Side-chain swaps in a minibinder against cytochrome c

The target is a cytochrome c from Pseudomonadota. Its site is a largely helical surface, where leucines, methionines and small residues lie among charged and polar side chains.

Target sequence: MKLKFLLAGSAAVLIFQMPWNAQAFECPKHFAEAQALIDKVKGDMGGAMSKQMPKEQMALVHSLLDDAKMYLAGAKHNHEKPQGAYDHARAIAKADTALGYAGAADMLHFKMMQM

The starting design is a 68-residue minibinder that faces this site with its first and third helices: MTHKAIKGLERLLRRIRKEEGSYSEEKQRAFDEAEKLLKEARRHIERGEEPPRELAEEAVDFINQGLA

The predicted pose of the binder on its target:
């Protein structure tokens, strides 16, 4: 009796603890992707060739990375303090926007290094 | 990935062009070419298509040319 009751209760609790909002489990993947590209570009900018580039051109790469960091921070805020079901979707959208800015920074920097 | 980078490049070019009066006509023409390429890339995105990577790369080449 006790063992059957405990197993049934535990299974029910585990099933109903899974939130219907699967988007909350997807947010960390989007954050990691955006963070990884930010870190890659930041690391590439530390290279000897990049340090020889004009500061004004490199400032544009930094500006794009700052935008990426800002959106990723906003994404994490929506994830950690959701105001409703759509805040997880907003978090994913902001993280993908951050990835876009980091991608623009990566491309701008790469083309500068080819000059 | 390319479609996401287009938004970043559009924002970058907008920032650059806020200082339009400080650029020569030659530099302004380079930024015009970059803008045309980004608008073409935007049309692909609006049709649900992945824009050709070359559009973004050429736009960046023109941005760098205008800044040189």
């Amino acid at each position: 009796m006790k063992l059957k009751f405990l197993l049934a209760g535990s299974a029910a609790v585990l099933i109903f603890q899974m939130p219907w909002n699967a988007q909350a489990f997807e947010c960390p993947k989007h954050f990691a992707e955006a963070q990884a590209l930010i870190d890659k570009v930041k690391g590439d900018m530390g290279g000897a060739m990049s340090k020889q580039m004009p500061k004004e051109q490199m400032a544009l790469v930094h500006s794009l990375l700052d935008d990426a960091k800002m959106y990723l921070a906003g994404a994490k805020h929506n994830h950690e303090k959701p105001q409703g079901a759509y805040d997880h979707a907003r978090a994913i959208a902001k993280a993908d926007t951050a990835l876009g800015y980091a991608g623009a920074a990566d491309m701008l920097h790469f083309k500068m290094m080819q000059m | 990935m390319t479609h996401k980078a287009i938004k970043g490049l559009e924002r970058l070019l907008r920032r650059i062009r806020k200082e339009e009066g400080s650029y020569s006509e030659e530099k302004q023409r380079a930024f015009d070419e970059a803008e045309k390429l980004l608008k073409e890339a935007r049309r692909h995105i609006e049709r649900g298509e992945e824009p050709p990577r070359e559009l973004a790369e050429e736009a960046v080449d023109f941005i760098n040319q205008g800044l040189a």

All structures and outcomes here come from computational prediction, and none has been measured in an experiment. Each mutant carries one swap in the binder and is compared with the parent sequence, meaning the best design up to that point.

1. Gly8, in the binder's first helix, lies just within reach of the target's Leu64, Tyr101 and Ala104. What does G8W do? The modelled interface deteriorates, and glycine stays. The mutant cannot be placed reliably on the target, probably because the helices approach too closely here to admit an indole ring.

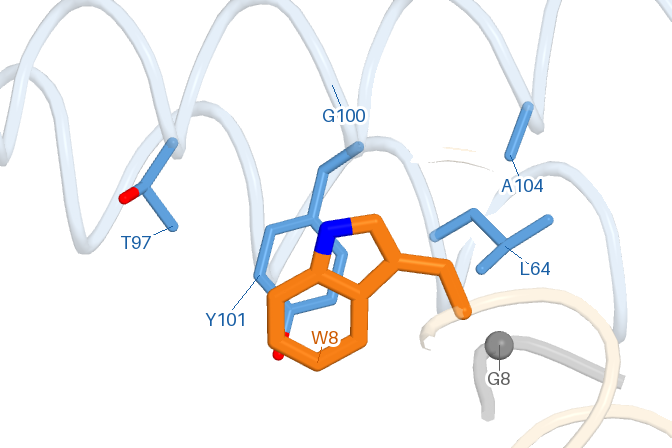
G8W, with the old side chain in gray, the new one in orange, and target residues including Leu64, Tyr101 and Ala104 in blue. Only one of the repeated predictions is pictured each time, with dashes for its possible hydrogen bonds; the text goes by what most predictions agree on, which may be fewer bonds.

2. Does K7R matter, given that Lys7 in the first helix only grazes the target's Thr97? The swap is predicted to be harmless but brings no gain, so it is not kept. Arginine also just brushes Thr97, and one long cation seems to serve as well as another.

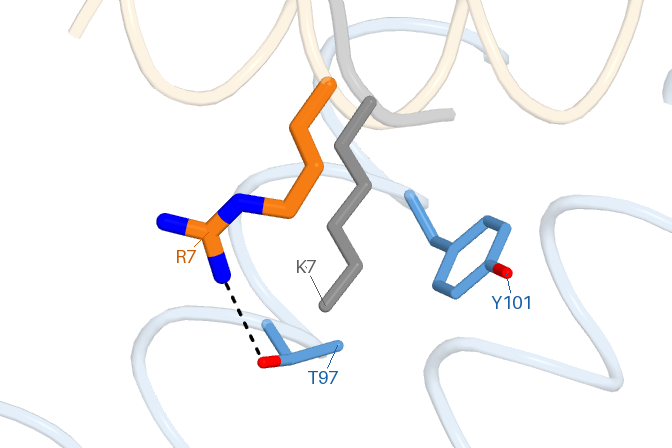
K7R beside the target's Thr97 and Tyr101.

3. Leu9 in the first helix rests on the target's Ala104. How does L9I fare? The calculation has no real preference, and leucine remains. Isoleucine meets the same alanine, which suggests that a hydrophobic side chain of equal volume fits despite its different branching.

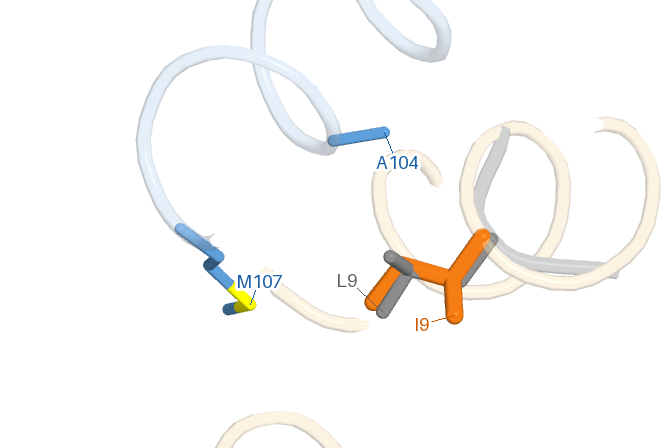
L9I near the target's Ala104 and Met107, with the old binder laid onto the new pose.

4. Arg11 in the first helix lies against the target's Tyr101 and hydrogen-bonds to it. What follows when R11E reverses the charge? The modelled interface improves, and Glu11 enters the parent sequence. Glutamate keeps the packing without the hydrogen bond, while the binder's Ala5 gains contact with the target's Met107. A shorter, acidic side chain may help this arginine-rich helix settle against the target.

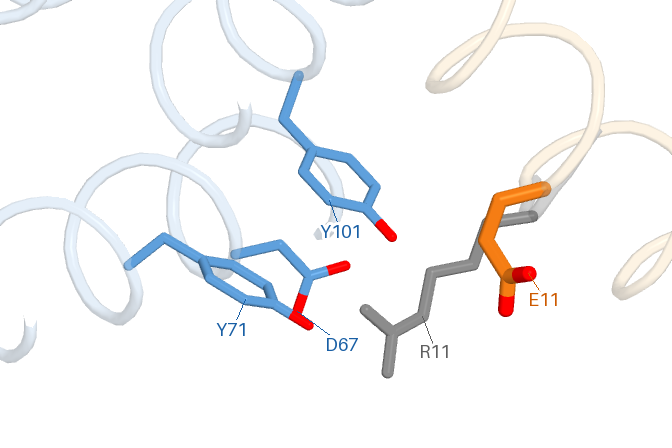
R11E with the target's Asp67, Tyr71 and Tyr101.

5. With Glu11 now leaning on the target's Tyr101, what comes of placing an aromatic ring there through E11F? This mutant is disfavored by the calculation and is dropped. Phenylalanine still meets Tyr101, but the binder's Leu12 loses the target's Leu108, and its Glu57 and Asp61 stop packing against the target's Lys111. The ring may shift the binder enough to loosen distant contacts.

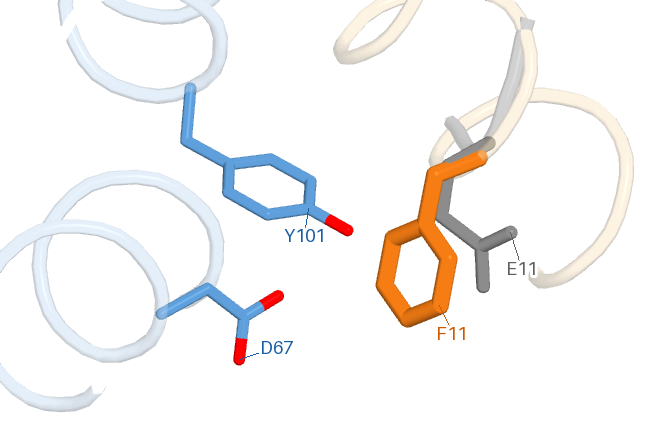
E11F near the target's Asp67 and Tyr101.

6. Lys4, early in the first helix, packs against the target's Asp96 and forms a salt bridge with it. What is the effect of K4L? The modelled interface improves greatly, and Leu4 is carried forward. Leucine touches Asp96 and also reaches the target's Leu99. An exposed salt bridge often contributes little because water competes for both charges, so covering nonpolar surface is plausibly the better trade.

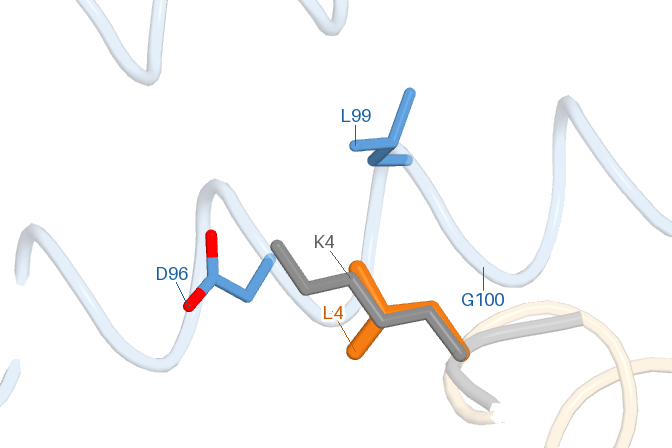
K4L with the target's Asp96, Leu99 and Gly100.

7. Further along that helix, Arg15 hydrogen-bonds to the target's Ser63 and pairs with its Asp67. How does R15T compare? It is predicted to be very harmful, so arginine stays. Threonine makes no lasting contact with the target, presumably being too short to reach either partner, and it has no charge to offer the aspartate.

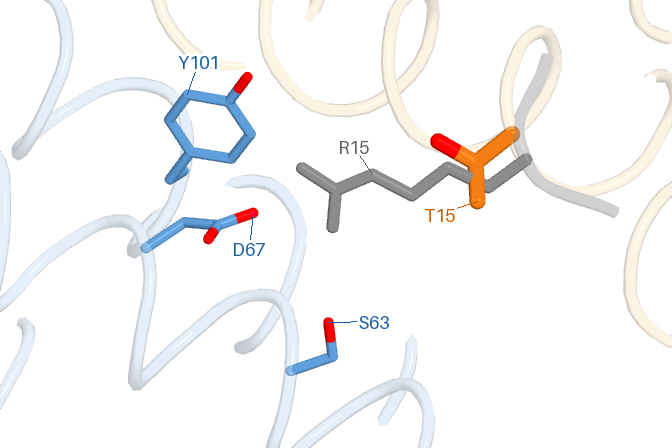
R15T with the target's Ser63, Asp67 and Tyr101.

8. Lys7 still only skims the target's Thr97. What does K7R do now that the parent sequence contains Leu4 and Glu11? The result is again about even, and lysine is retained. This time arginine packs against Thr97 and hydrogen-bonds to both it and the target's Tyr71. The cost of ordering and desolvating a flexible side chain may cancel what those bonds provide.

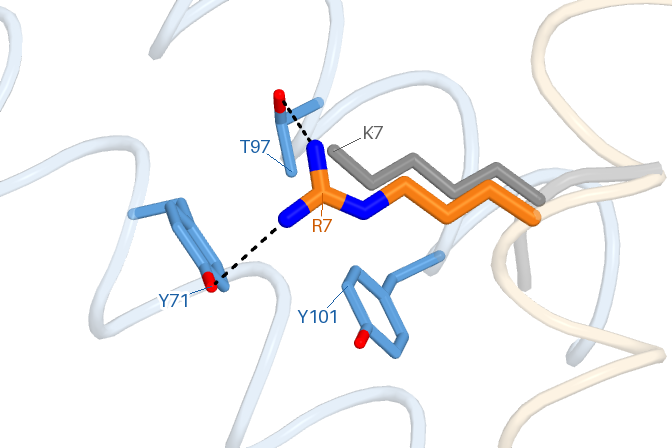
K7R with the target's Tyr71, Thr97 and Tyr101.

9. What if E11I replaces the glutamate lying against the target's Tyr101 with a branched hydrocarbon? The modelled interface deteriorates, leaving Glu11 in place. Isoleucine maintains the tyrosine contact, but the binder's Arg15 loses its hydrogen bond to the target's Ser63. Every residue tried here touches Tyr101, so glutamate's advantage may lie in how its charge positions neighbors such as Arg15.

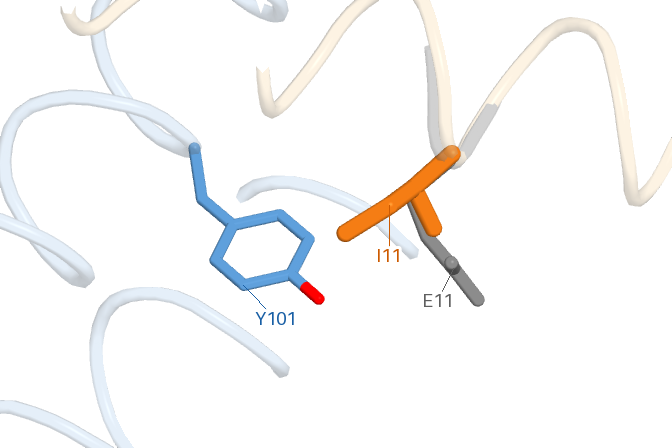
E11I beside the target's Tyr101.

10. Leu67, at the end of the third helix, contacts the target's Gln57 and Leu60. Does L67F change the picture? The prediction hardly moves, and the swap is not adopted. Phenylalanine keeps Leu60 and exchanges Gln57 for the target's Glu56. Elsewhere, the binder's Glu57 gains the target's Met107, while its Ala5 and Leu12 lose some packing. This end of the helix appears to accept a ring without profiting from it.

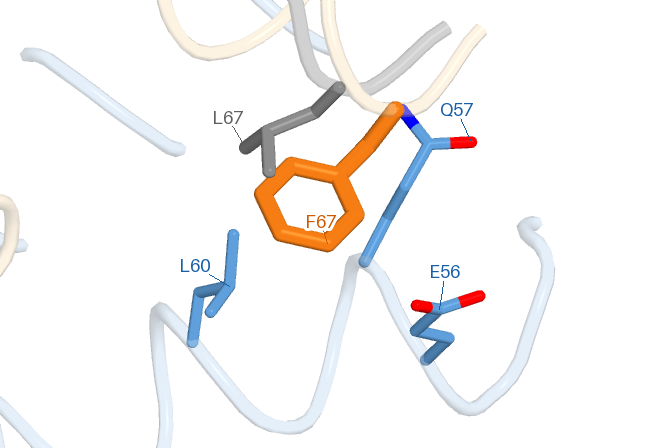
L67F with the target's Glu56, Gln57 and Leu60.

11. Asp61 in the third helix sits against the target's Lys111 in a salt bridge. How is D61Y received? It is strongly disfavored by the calculation, and aspartate stays. Tyrosine merely grazes the target's Met115. The binder's Asn64 picks up Lys111, but its Glu57 lets go of that lysine and its Ala5 loses the target's Gly103 and Met107. Removing the charge pair is a likely cause.

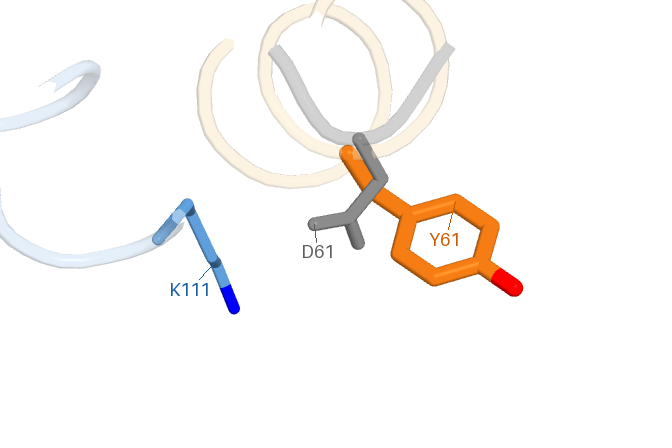
D61Y beside the target's Lys111.

12. Leu9 continues to rest on the target's Ala104. What happens with the longer, unbranched side chain of L9M? The modelled interface deteriorates sharply, so the mutant is set aside. Methionine reaches both Ala104 and the target's Met107, while the binder's Ala5 loses Met107. These contacts do not explain so large a drop, though the more rigid leucine and isoleucine may fit better.

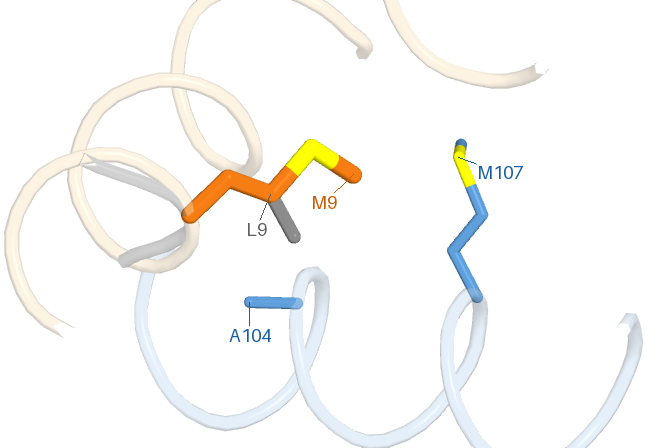
L9M with the target's Ala104 and Met107.

13. Leu4 covers the target's Asp96 and Leu99. Where does L4Y leave the design? The swap is predicted to be very harmful, and leucine is kept. Tyrosine touches the same residues, yet the binder's Asp61 no longer packs against the target's Lys111. Perhaps the broad, rigid ring tilts the binder where a compact aliphatic group does not.

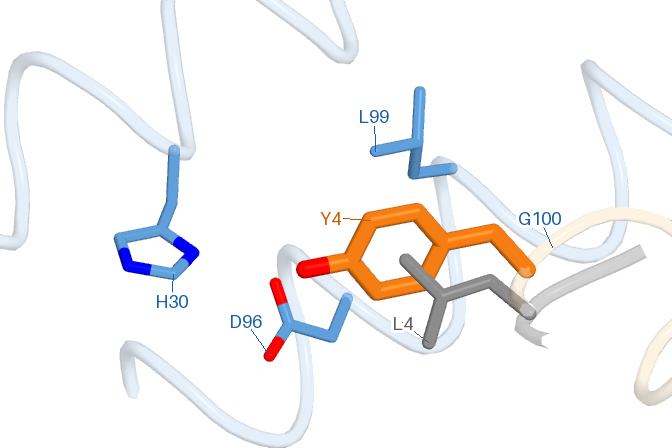
L4Y among the target's His30, Asp96, Leu99 and Gly100.

14. Leu12 in the first helix nestles among the target's Leu60, Leu64 and Leu108. What results from L12M? The calculation disfavors it heavily, and the parent sequence stands. Methionine holds Leu60 and Leu64 but misses Leu108, and the binder's Leu4, Arg15 and Asp61 also lose contacts. Leucine's branched shape probably fills this hydrophobic patch in a way that steadies the wider interface.

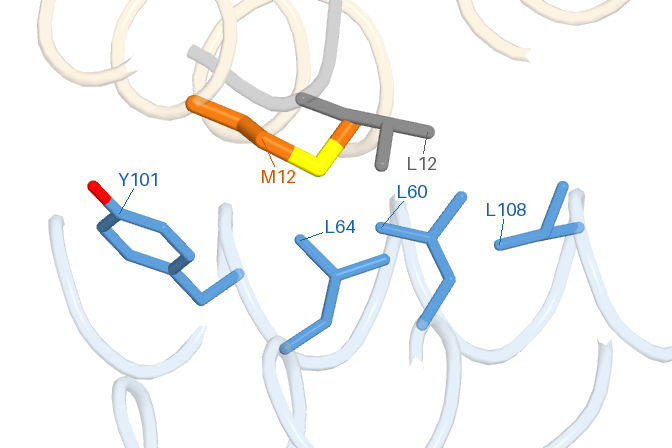
L12M with the target's Leu60, Leu64, Tyr101 and Leu108.

15. What does D61A do, trimming the aspartate that pairs with the target's Lys111 to a methyl group? The modelled interface deteriorates markedly, and Asp61 remains. Alanine scarcely reaches the lysine, which also loses the binder's Glu57, and the binder's Ala5 parts from the target's Met107. Since small and large neutral replacements both fare badly, the negative charge is probably what matters.

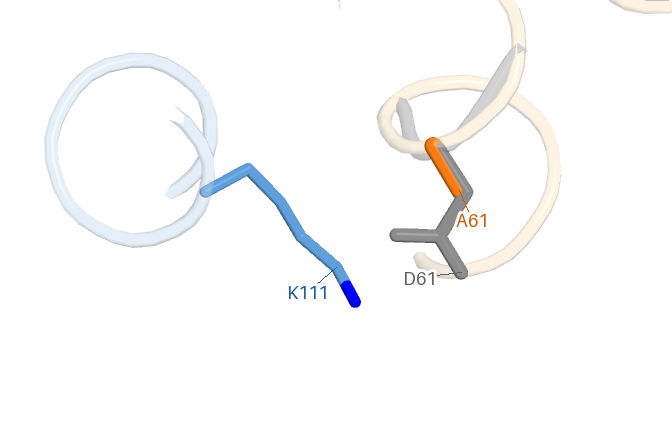
D61A beside the target's Lys111, with the old binder superimposed on the new pose.

16. Ala5 in the first helix touches the target's Gly103 and Met107. How does the A5N mutant perform? It is strongly disfavored by the calculation and goes no further. Asparagine keeps Gly103 but loses Met107. Its amide likely gives up water on this nonpolar surface without finding hydrogen-bond partners in return.

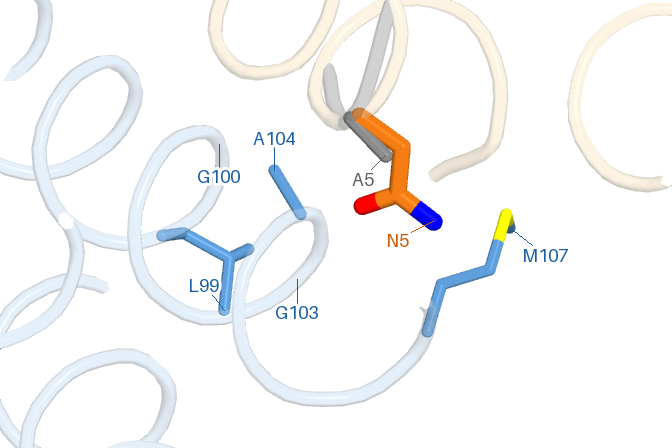
A5N near target residues including Gly103, Ala104 and Met107.

17. Val60 in the third helix fits among the target's Met107, Leu108 and Lys111. What is the consequence of V60M? The swap is predicted to be very harmful, so valine stays. No dependable arrangement of the complex emerges, leaving no contacts to interpret. The longer side chain may overfill a space that suits valine.

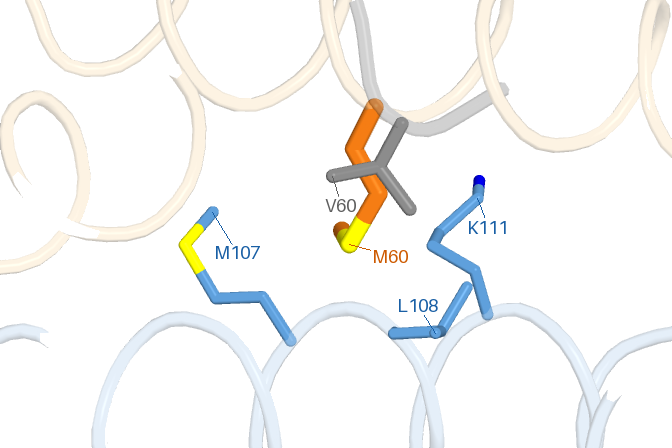
V60M with the target's Met107, Leu108 and Lys111.

18. Ala5 still faces the target's Gly103 and Met107. What does A5I bring? The swap is predicted to be helpful, and Ile5 joins the parent sequence. Isoleucine keeps both partners and adds the target's Ala104. The binder's Lys7 also gains a hydrogen bond to the target's Thr97, and its Glu57 reaches Met107. The small glycine and alanine apparently leave a hollow that welcomes added bulk if it is nonpolar.

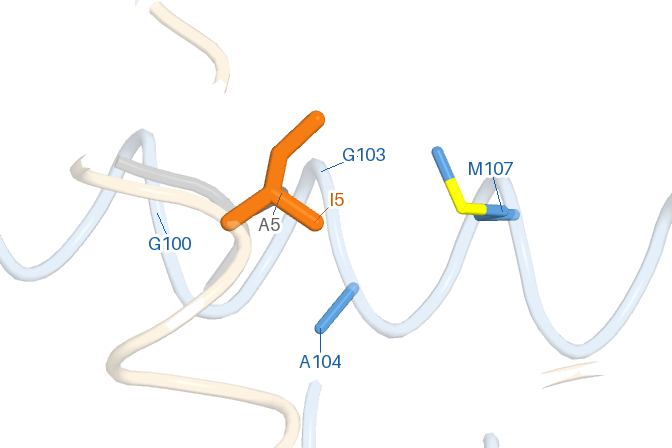
A5I with the target's Gly100, Gly103, Ala104 and Met107.

19. Leu67 lies against the target's Gln57 and Leu60, now with a backbone hydrogen bond to Gln57. How does L67P turn out? The modelled interface deteriorates, and leucine is retained. Proline has no stable contact with the target. The binder's Asn64 gains a hydrogen bond to the backbone of the target's Leu108, but its Leu12 loses that residue. Proline probably distorts the helix end and lacks the reach of leucine or phenylalanine.

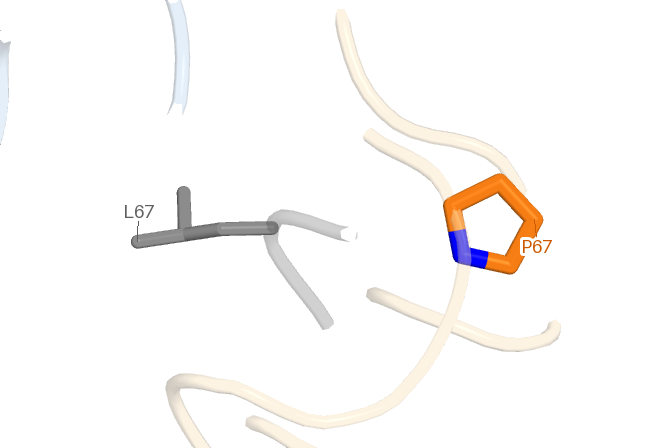
L67P, with the old binder overlaid on the new pose and no target residue close enough to draw.

The best design in the series combines K4L, A5I and R11E. It is strongly favored over the start by the calculation, and its interface is predicted with confidence.

Final sequence: MTHLIIKGLEELLRRIRKEEGSYSEEKQRAFDEAEKLLKEARRHIERGEEPPRELAEEAVDFINQGLA

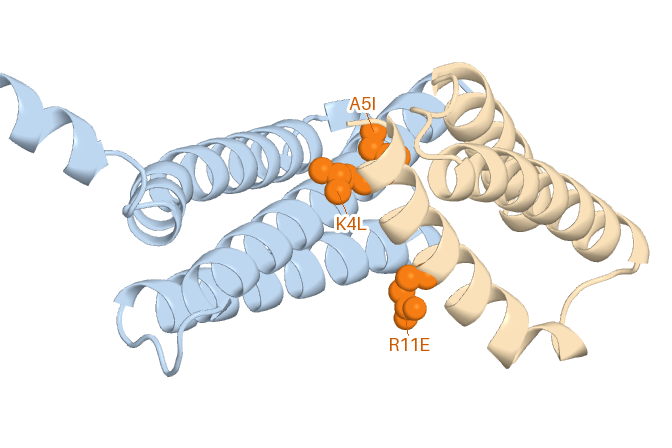
The whole final complex, with the target in pale blue, the binder in pale orange and the side chains that differ from the start as orange spheres.

Against this target, the predictions favor a closely fitted core of branched aliphatic side chains. On the binder's first helix, that means leucine at 4 by the target's Asp96, isoleucine at 5 over Gly103, Ala104 and Met107, leucine or isoleucine at 9 on Ala104, and leucine at 12 among Leu60, Leu64 and Leu108. The third helix contributes valine at 60 against the target's Met107 and Leu108, and leucine or phenylalanine at 67 against its Leu60.

Around that core, the calculation prefers the binder's Arg15 paired with the target's Asp67, Asp61 paired with its Lys111, and Glu11 beside its Tyr101. Binder position 7 accepts lysine or arginine. The predictions argue against breaking the charge pairs at 15 and 61, and against tryptophan in place of Gly8, methionine at 9, 12 or 60, tyrosine at 4, asparagine at 5, hydrophobic replacements for Glu11, and proline at 67.